The binder covers a largely hydrophobic surface of the DUF397 domain-containing protein, where helices rich in phenylalanine lie beside short strands, with polar and charged residues around the rim. It is a minibinder of 63 residues in three helices, and the second and third supply most of the contact.

The target sequence is: MQQVPEYEEAPVYTDRQRRKPVLDGLSAVDLNWQHPAESNGAGGMCVEMAAVPGGIAIRDSSNPDVMLGCSAAEIDIFLRAVAGGEFNRFRLLADRA

The starting binder is: SIFSRLFPGNPSLARLMERIAEHARRVWKAQGGSDDPEEFAPFLERFMRGVLELAMQMAGLEQ

This is the structural model for those sequences.
């Protein structure tokens, strides 16, 4: 019995692509952190992302030493879901304040 | 989890969202955030929206 995905078949990821990046030993100051354009220093915290070997690191500027590592496979899963419309309802919810 | 209900056809996505939400809670607590779920909820929403927007920016998927 196989479940058919509602969208194109998900890729088969290699072990390397699924492996979470190793963040121990990386200095946060050496990474190229990017932030959303809308958060241009409005006096608040913002989410930041940087490329790392094996994936992406995510942090908030208020706690710059606490990072979450996302593997290449996780990033691909996320981006495919965005392209497939899985997040569209969150955009519509914002319109219904 | 709530993410399993939000994304029932995509368990890998649901797990990733759970990891990101767990991280957001860690950030919230580190900055002195309260235990009140009503105060955490707007922070989590801002955090997840930021993650989505930034991921789209870096991938060139701004739509």
């Amino acid at each position: 019995m196989q479940q058919v995905p509602e969208y194109e078949e998900a890729p088969v990821y290699t072990d390397r692509q699924r492996r979470k990046p190793v963040l121990d030993g990386l200095s946060a100051v050496d990474l190229n952190w990017q932030h959303p354009a809308e958060s241009n220093g409005a006096g608040g915290m913002c989410v930041e992302m940087a490329a790392v070997p094996g994936g992406i690191a995510i942090r908030d500027s208020s706690n710059p030493d606490v990072m979450l590592g996302c593997s290449a496979a996780e990033i691909d899963i996320f981006l495919r879901a965005v392209a497939g419309g899985e997040f569209n309802r969150f955009r519509l919810l914002a319109d219904r304040a | 989890s709530i993410f399993s209900r939000l994304f029932p056809g995509n368990p890998s996505l649901a797990r990733l969202m759970e990891r990101i939400a767990e991280h957001a809670r860690r950030v919230w607590k580190a900055q002195g955030g309260s235990d009140d779920p009503e105060e955490f909820a707007p922070f989590l929403e801002r955090f997840m929206r930021g993650v989505l927007e930034l991921a789209m920016q870096m991938a060139g998927l701004e739509q």

Every structure and every effect on binding described here is computed, not measured. Each variant is built on the current lead, the best design so far, and compared with it.

The predicted effect of N10H with L13V on binding is detrimental. Binder Asn10, in a loop, only grazes the target, whereas histidine hydrogen-bonds to target Glu86. On helix 2, however, Leu13 rests against target Phe78, Ala81 and Phe87, and the shorter valine reaches only Phe87. The lost packing may outweigh the new bond, though the two changes are not tested apart. The starting design remains the current lead.

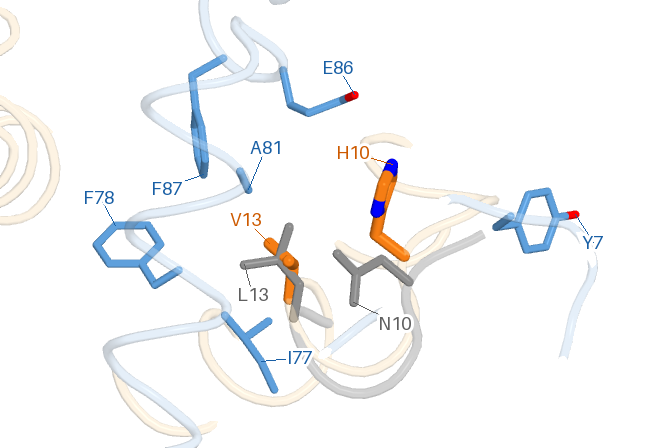
L13V and N10H near target Phe78, Ala81, Glu86 and Phe87, with old side chains in gray, new ones in orange and target residues in blue. Here and below, any dashes link polar atoms that lie close in one sampled model; the text goes by what most predictions agree on, which may be fewer bonds.

E53R appears to improve predicted binding to the target. On binder helix 3, Glu53 holds a negative charge close to target Glu38. Arginine only brushes target Pro36 and Glu38, so the benefit probably comes from relieving repulsion more than from new packing. This variant becomes the current lead.

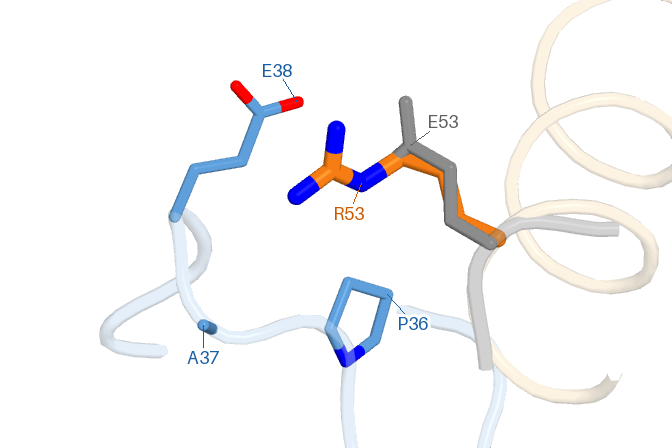
E53R beside target Pro36, Ala37 and Glu38.

Were the binder to take on R19F and V27Y, the expected result would be a large loss of binding. On helix 2, Arg19 forms a salt bridge with target Glu74 and a hydrogen bond to the backbone of target Gly69, while Val27 sits against target Asp60 and Asn63. The variant cannot be placed reliably, so its contacts are unknown. Tyrosine may be too bulky for the valine's place, but either change could be responsible.

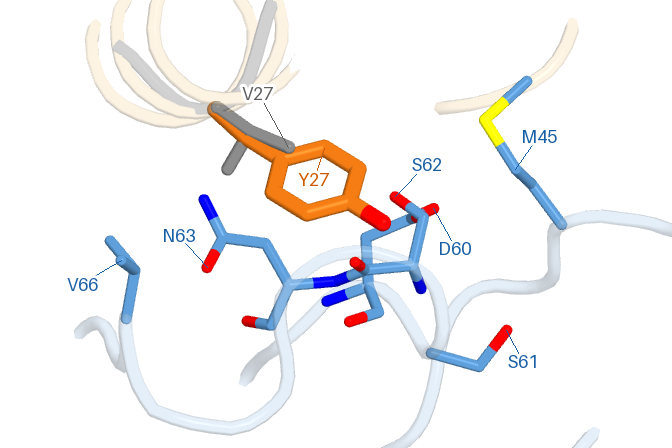
V27Y laid onto the earlier design's pose, near target Asp60, Asn63 and Val66.

For M56R, predicted affinity declines steeply from the current lead. Met56 on binder helix 3 lies against target Val82; the arginine meets target Leu79 instead, and the binder sits in a different pose. With the whole arrangement altered, this one contact does not explain the decline.

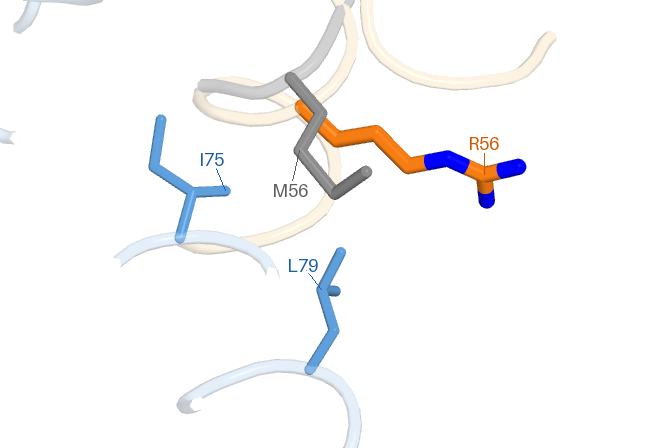
M56R near target Ile75 and Leu79, with the old binder laid onto the new pose.

With F7K, the binder's modelled hold on the target is looser. Phe7, in the loop after helix 1, nestles against target Glu86, Phe87 and Phe90. Lysine finds no lasting partner, even with that glutamate nearby, which suggests that this patch rewards a ring among its phenylalanines more than a complementary charge.

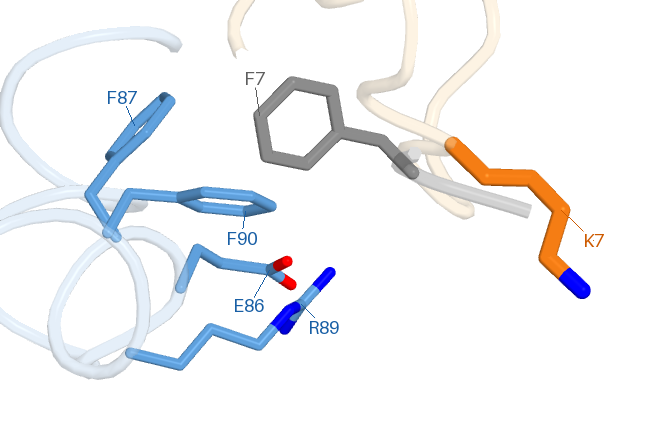
F7K beside target Glu86, Phe87, Arg89 and Phe90.

What L13W and R49H do to predicted binding is weaken it. The binder shifts pose, and tryptophan keeps none of the leucine's contacts with target Phe78, Ala81 and Phe87. On helix 3, His49 meets target Val82, where Arg49 had no stable partner. Both a smaller and a larger residue at binder position 13 have now accompanied a loss, hinting at a space sized for leucine.

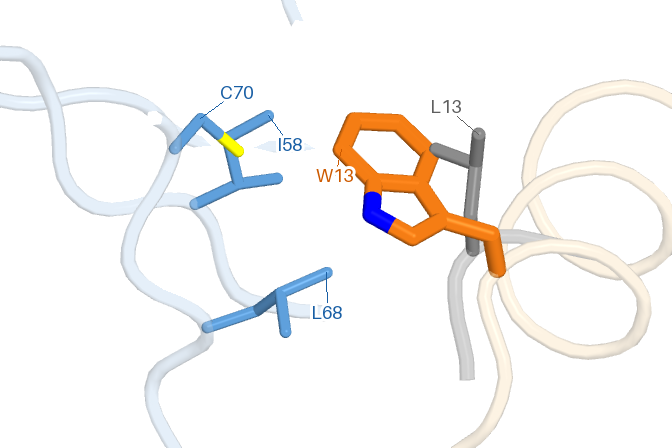
L13W near target Ile58, Leu68 and Cys70, with the old binder laid onto the new pose.

The computed effect of L6K with L16D on binding is strongly detrimental. Leu6 on binder helix 1 touches target Phe90 and bonds through its backbone to target Arg89, while Leu16 on helix 2 lies against target Glu74 and Phe78. No dependable pose emerges. Both changes put charge in place of hydrophobic packing, and the aspartate could also be repelled by Glu74.

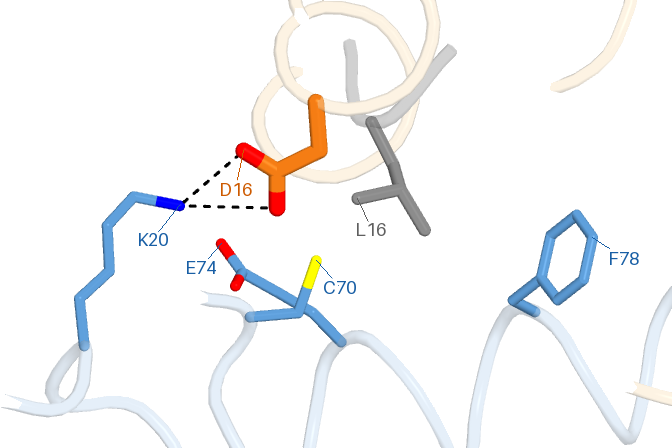
L16D among target Lys20, Cys70, Glu74 and Phe78.

L13F with L54E appears to impair modelled binding severely. Leu54 on binder helix 3 is enclosed by target His35, Pro36, Val47, Glu48 and Met49. The variant has no trustworthy placement, but burying a carboxylate there would probably be costly, since it must shed its water. Phenylalanine at binder position 13 may also crowd target Phe78 and Phe87.

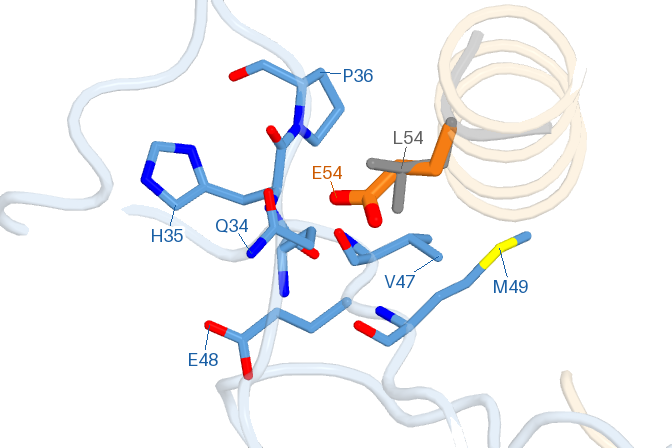
L54E laid onto the earlier design's pose, among target His35, Pro36, Val47, Glu48 and Met49.

Were the binder to adopt H23D and F47H, the prediction would be a large loss of binding. His23 on helix 2 lies along target Val66, Met67 and Leu68, and Phe47 on helix 3 covers target Val47. In the variant's altered pose, aspartate merely skims target Gly43 and Met45, and histidine skims target Ser39. The more polar pair seems poorly suited to those nonpolar patches.

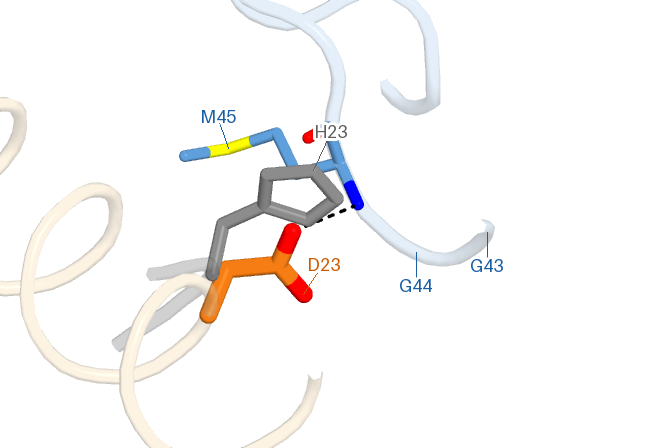
H23D near target Gly43, Gly44 and Met45, with the old binder laid onto the new pose.

For L52M with A59L, computed affinity falls far below that of the current lead. On binder helix 3, Leu52 contacts target Phe87, and Ala59 just reaches target Leu79. Afterwards the binder is repositioned, with Met52 on target Leu79 and Val82, and Leu59 on target Gly55, Ile56 and Ile75. Added bulk may displace the helix, so new hydrophobic contacts need not mean a better fit.

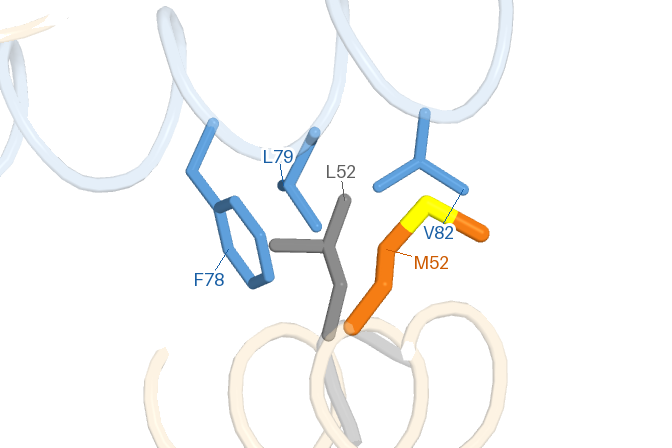
L52M near target Phe78, Leu79 and Val82, with the old binder laid onto the new pose.

With L16M and H23F, the predicted hold on the target is looser. Methionine keeps the leucine's partners, target Glu74 and Phe78, and phenylalanine adds target Ile58 and Arg59 to those of the histidine. Elsewhere, binder Gln31 loses a hydrogen bond to target Ser62, while binder Gln57 gains one to the backbone of target His35. These contacts do not readily explain the loss.

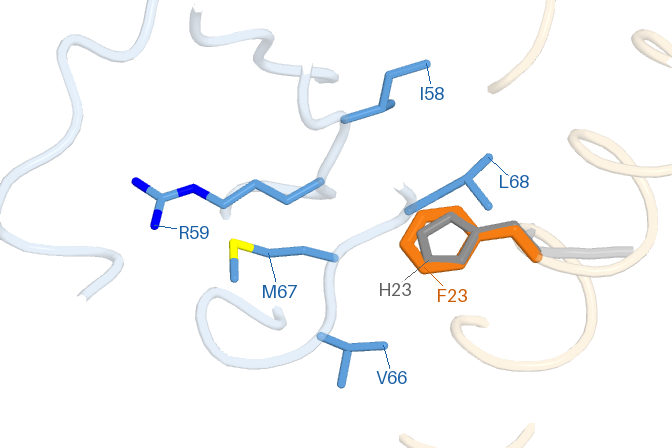
H23F beside target Ile58, Arg59, Val66, Met67 and Leu68.

F7M and L16S together are expected to weaken binding greatly. Methionine removes the binder's ring from target Phe87 and Phe90, and small, polar serine replaces the leucine that covers target Phe78. The resulting pose is too uncertain to read, but thinning two hydrophobic contacts at once is a plausible cause.

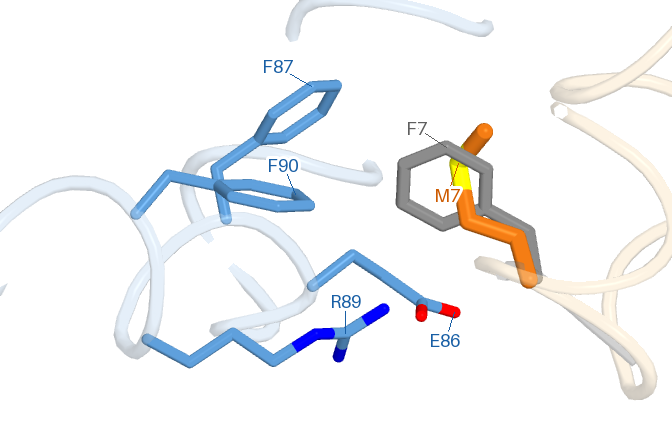
F7M laid onto the earlier design's pose, beside target Glu86, Phe87, Arg89 and Phe90.

The predicted effect of S12E on binding is roughly neutral. Ser12 on binder helix 2 touches target Ile77, whereas the glutamate lies against target Leu68 in a different pose. The new arrangement offers no clear advantage, and the current lead still carries only E53R.

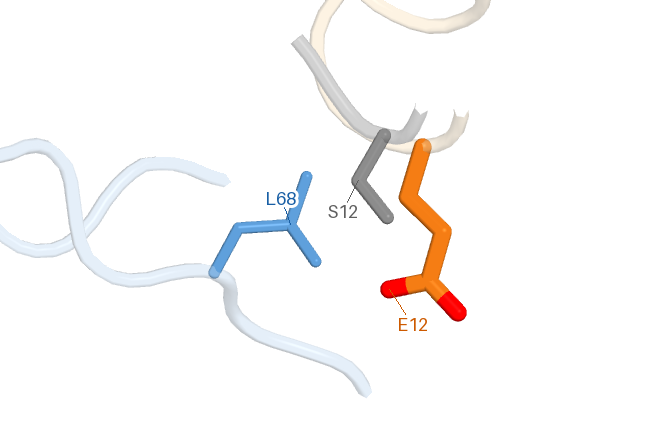
S12E beside target Leu68, with the old binder laid onto the new pose.

R49D with E62P appears to improve computed binding. Neither arginine nor aspartate at binder position 49 has a steady partner. In the binder's tail, proline lightly touches target Arg91, where glutamate made no lasting contact. Binder Phe47 gains packing against target Met45, and binder Gln31 loses its bond to target Ser62. Proline may stiffen the tail, but the contacts leave the cause open. Both changes join the current lead.

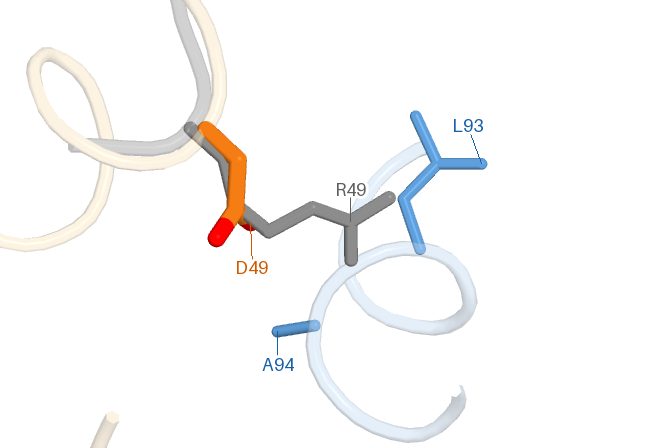
R49D near target Leu93 and Ala94.

Were the binder to take on L61E and P62A, the expected result would be much weaker binding. Its Leu61 rests on target Val82, and its Pro62 brushes target Arg91; neither replacement keeps a stable contact. Binder Met58 also leaves target Leu79. A charged, more flexible tail probably settles less well on this hydrophobic edge.

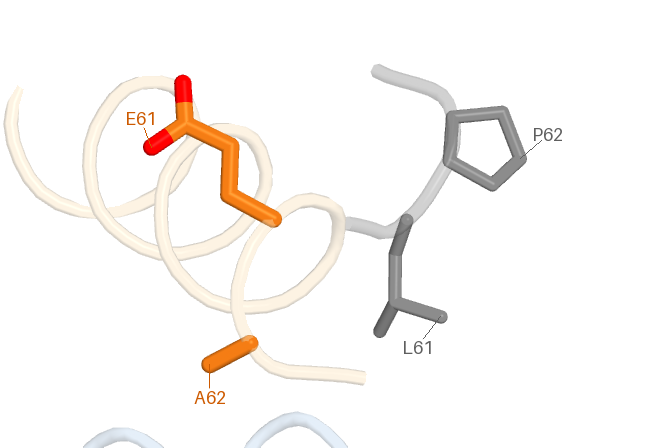
L61E and P62A, with the old binder laid onto the new pose and no target residue close enough to draw.

For L16Y with P62W, modelled affinity drops sharply from the current lead. Tyrosine retains target Glu74 and Phe78 and adds Cys70, while tryptophan grazes target Ile56 in place of Arg91. Meanwhile binder Ile20, Phe47 and Val51 lose their packing against target Ile58, Met45 and Phe78, respectively. One or both large rings may prop the surfaces apart.

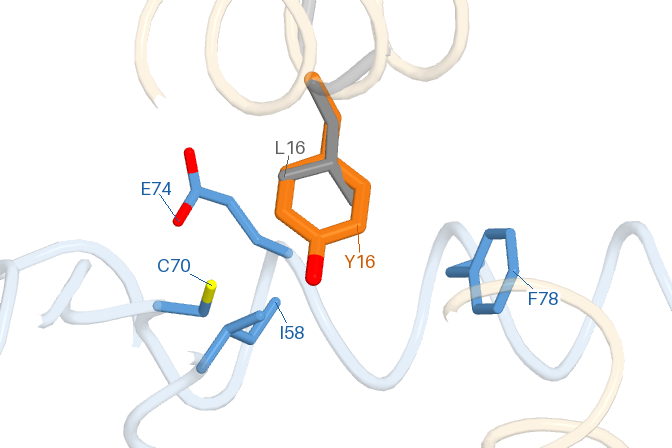
L16Y among target Ile58, Cys70, Glu74 and Phe78.

With R19D and D49M, the predicted hold is neither clearly tighter nor looser. Binder Arg19 pairs with target Glu74 but sits near the like charge of target Lys20. Aspartate reverses this, pairing with Lys20 and approaching Glu74, so the trade plausibly cancels out. Binder Met49 gains a contact with target Ala94. Neither change is kept.

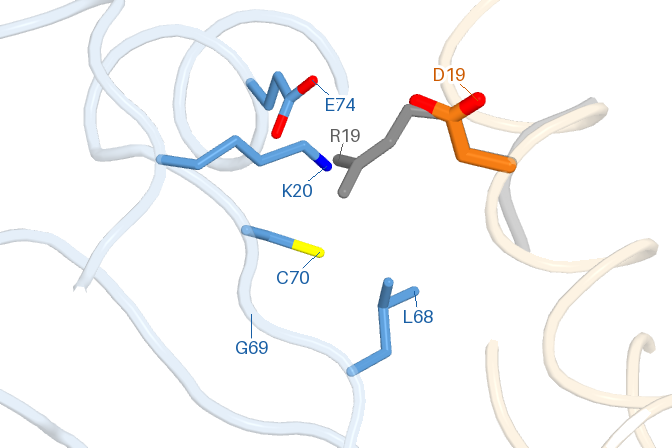
R19D near target Lys20, Gly69 and Glu74.

What M56R does to computed binding, when made on the lead that now includes Asp49 and Pro62, is leave it about as is. Here binder Met56 lies against target Arg91, and the arginine only skims target Val82 and Phe87. Binder Leu52 gains target Phe78 as binder Arg46 loses target Met45. The variant is set aside, but its contrast with the earlier steep decline suggests that this change depends on the surrounding sequence.

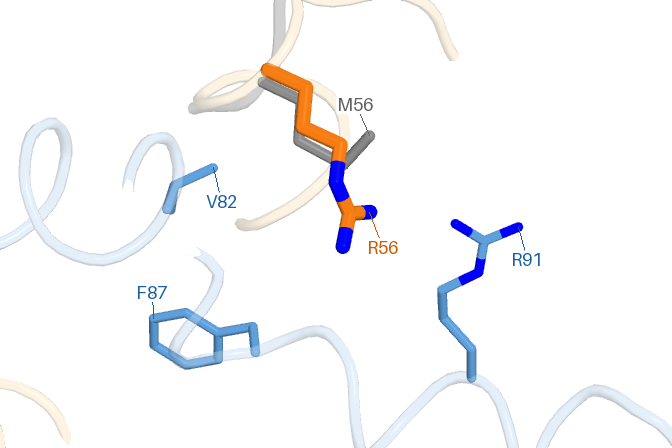
M56R near target Val82, Phe87 and Arg91.

The predicted effect of M56R with L61V on binding is favorable. Like the methionine, binder Arg56 lies against target Arg91, despite their shared charge, and it also packs against target Val82 and hydrogen-bonds to the backbone of target Phe87. Binder Leu61 rested on Val82, whereas valine only brushes target Val82 and Ala83. Since M56R alone is neutral on this lead, the smaller valine may give arginine room to settle, though L61V is not tested alone. Both changes are kept.

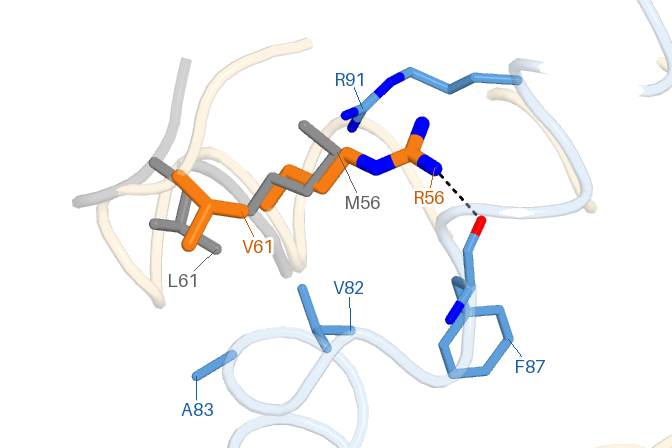
M56R and L61V beside target Val82, Ala83, Phe87 and Arg91.

This variant is the best design overall. It carries R49D, E53R, M56R, L61V and E62P, has a confidently modelled interface, and is predicted to bind far better than the start.

Its sequence is: SIFSRLFPGNPSLARLMERIAEHARRVWKAQGGSDDPEEFAPFLERFMDGVLRLARQMAGVPQ

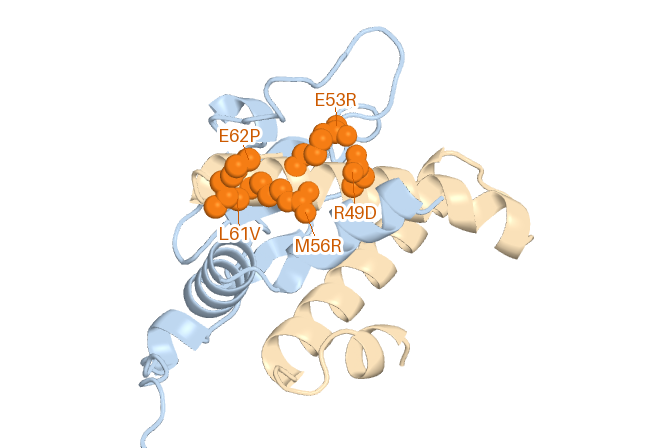
The final complex, with the target in pale blue, the binder in pale orange and the side chains that differ from the start as orange spheres.

Against this target, the predictions favor a closely fitted hydrophobic core with adjustments at its edges. The binder's Phe7 supplies an aromatic ring for target Phe87 and Phe90, its Leu13 and Leu16 supply medium-sized nonpolar side chains around target Phe78, and its Leu54 fills the site around target Pro36, Val47 and Met49. Binder His23, Phe47, Leu52 and a small Ala59 also seem worth keeping. Apart from Phe7, the evidence for these positions comes from paired changes.

The predicted gains lie on helix 3 and the tail: arginine in place of an acid at binder position 53 near target Glu38, Arg56 reaching the target backbone alongside a compact Val61, and Pro62 together with Asp49. Binder position 19, between opposite target charges, seems to accept either sign. The predictions disfavor charged or small polar residues in the hydrophobic core, an acid at binder position 61, and bulkier side chains where the fit is already close, even when they add contacts of their own.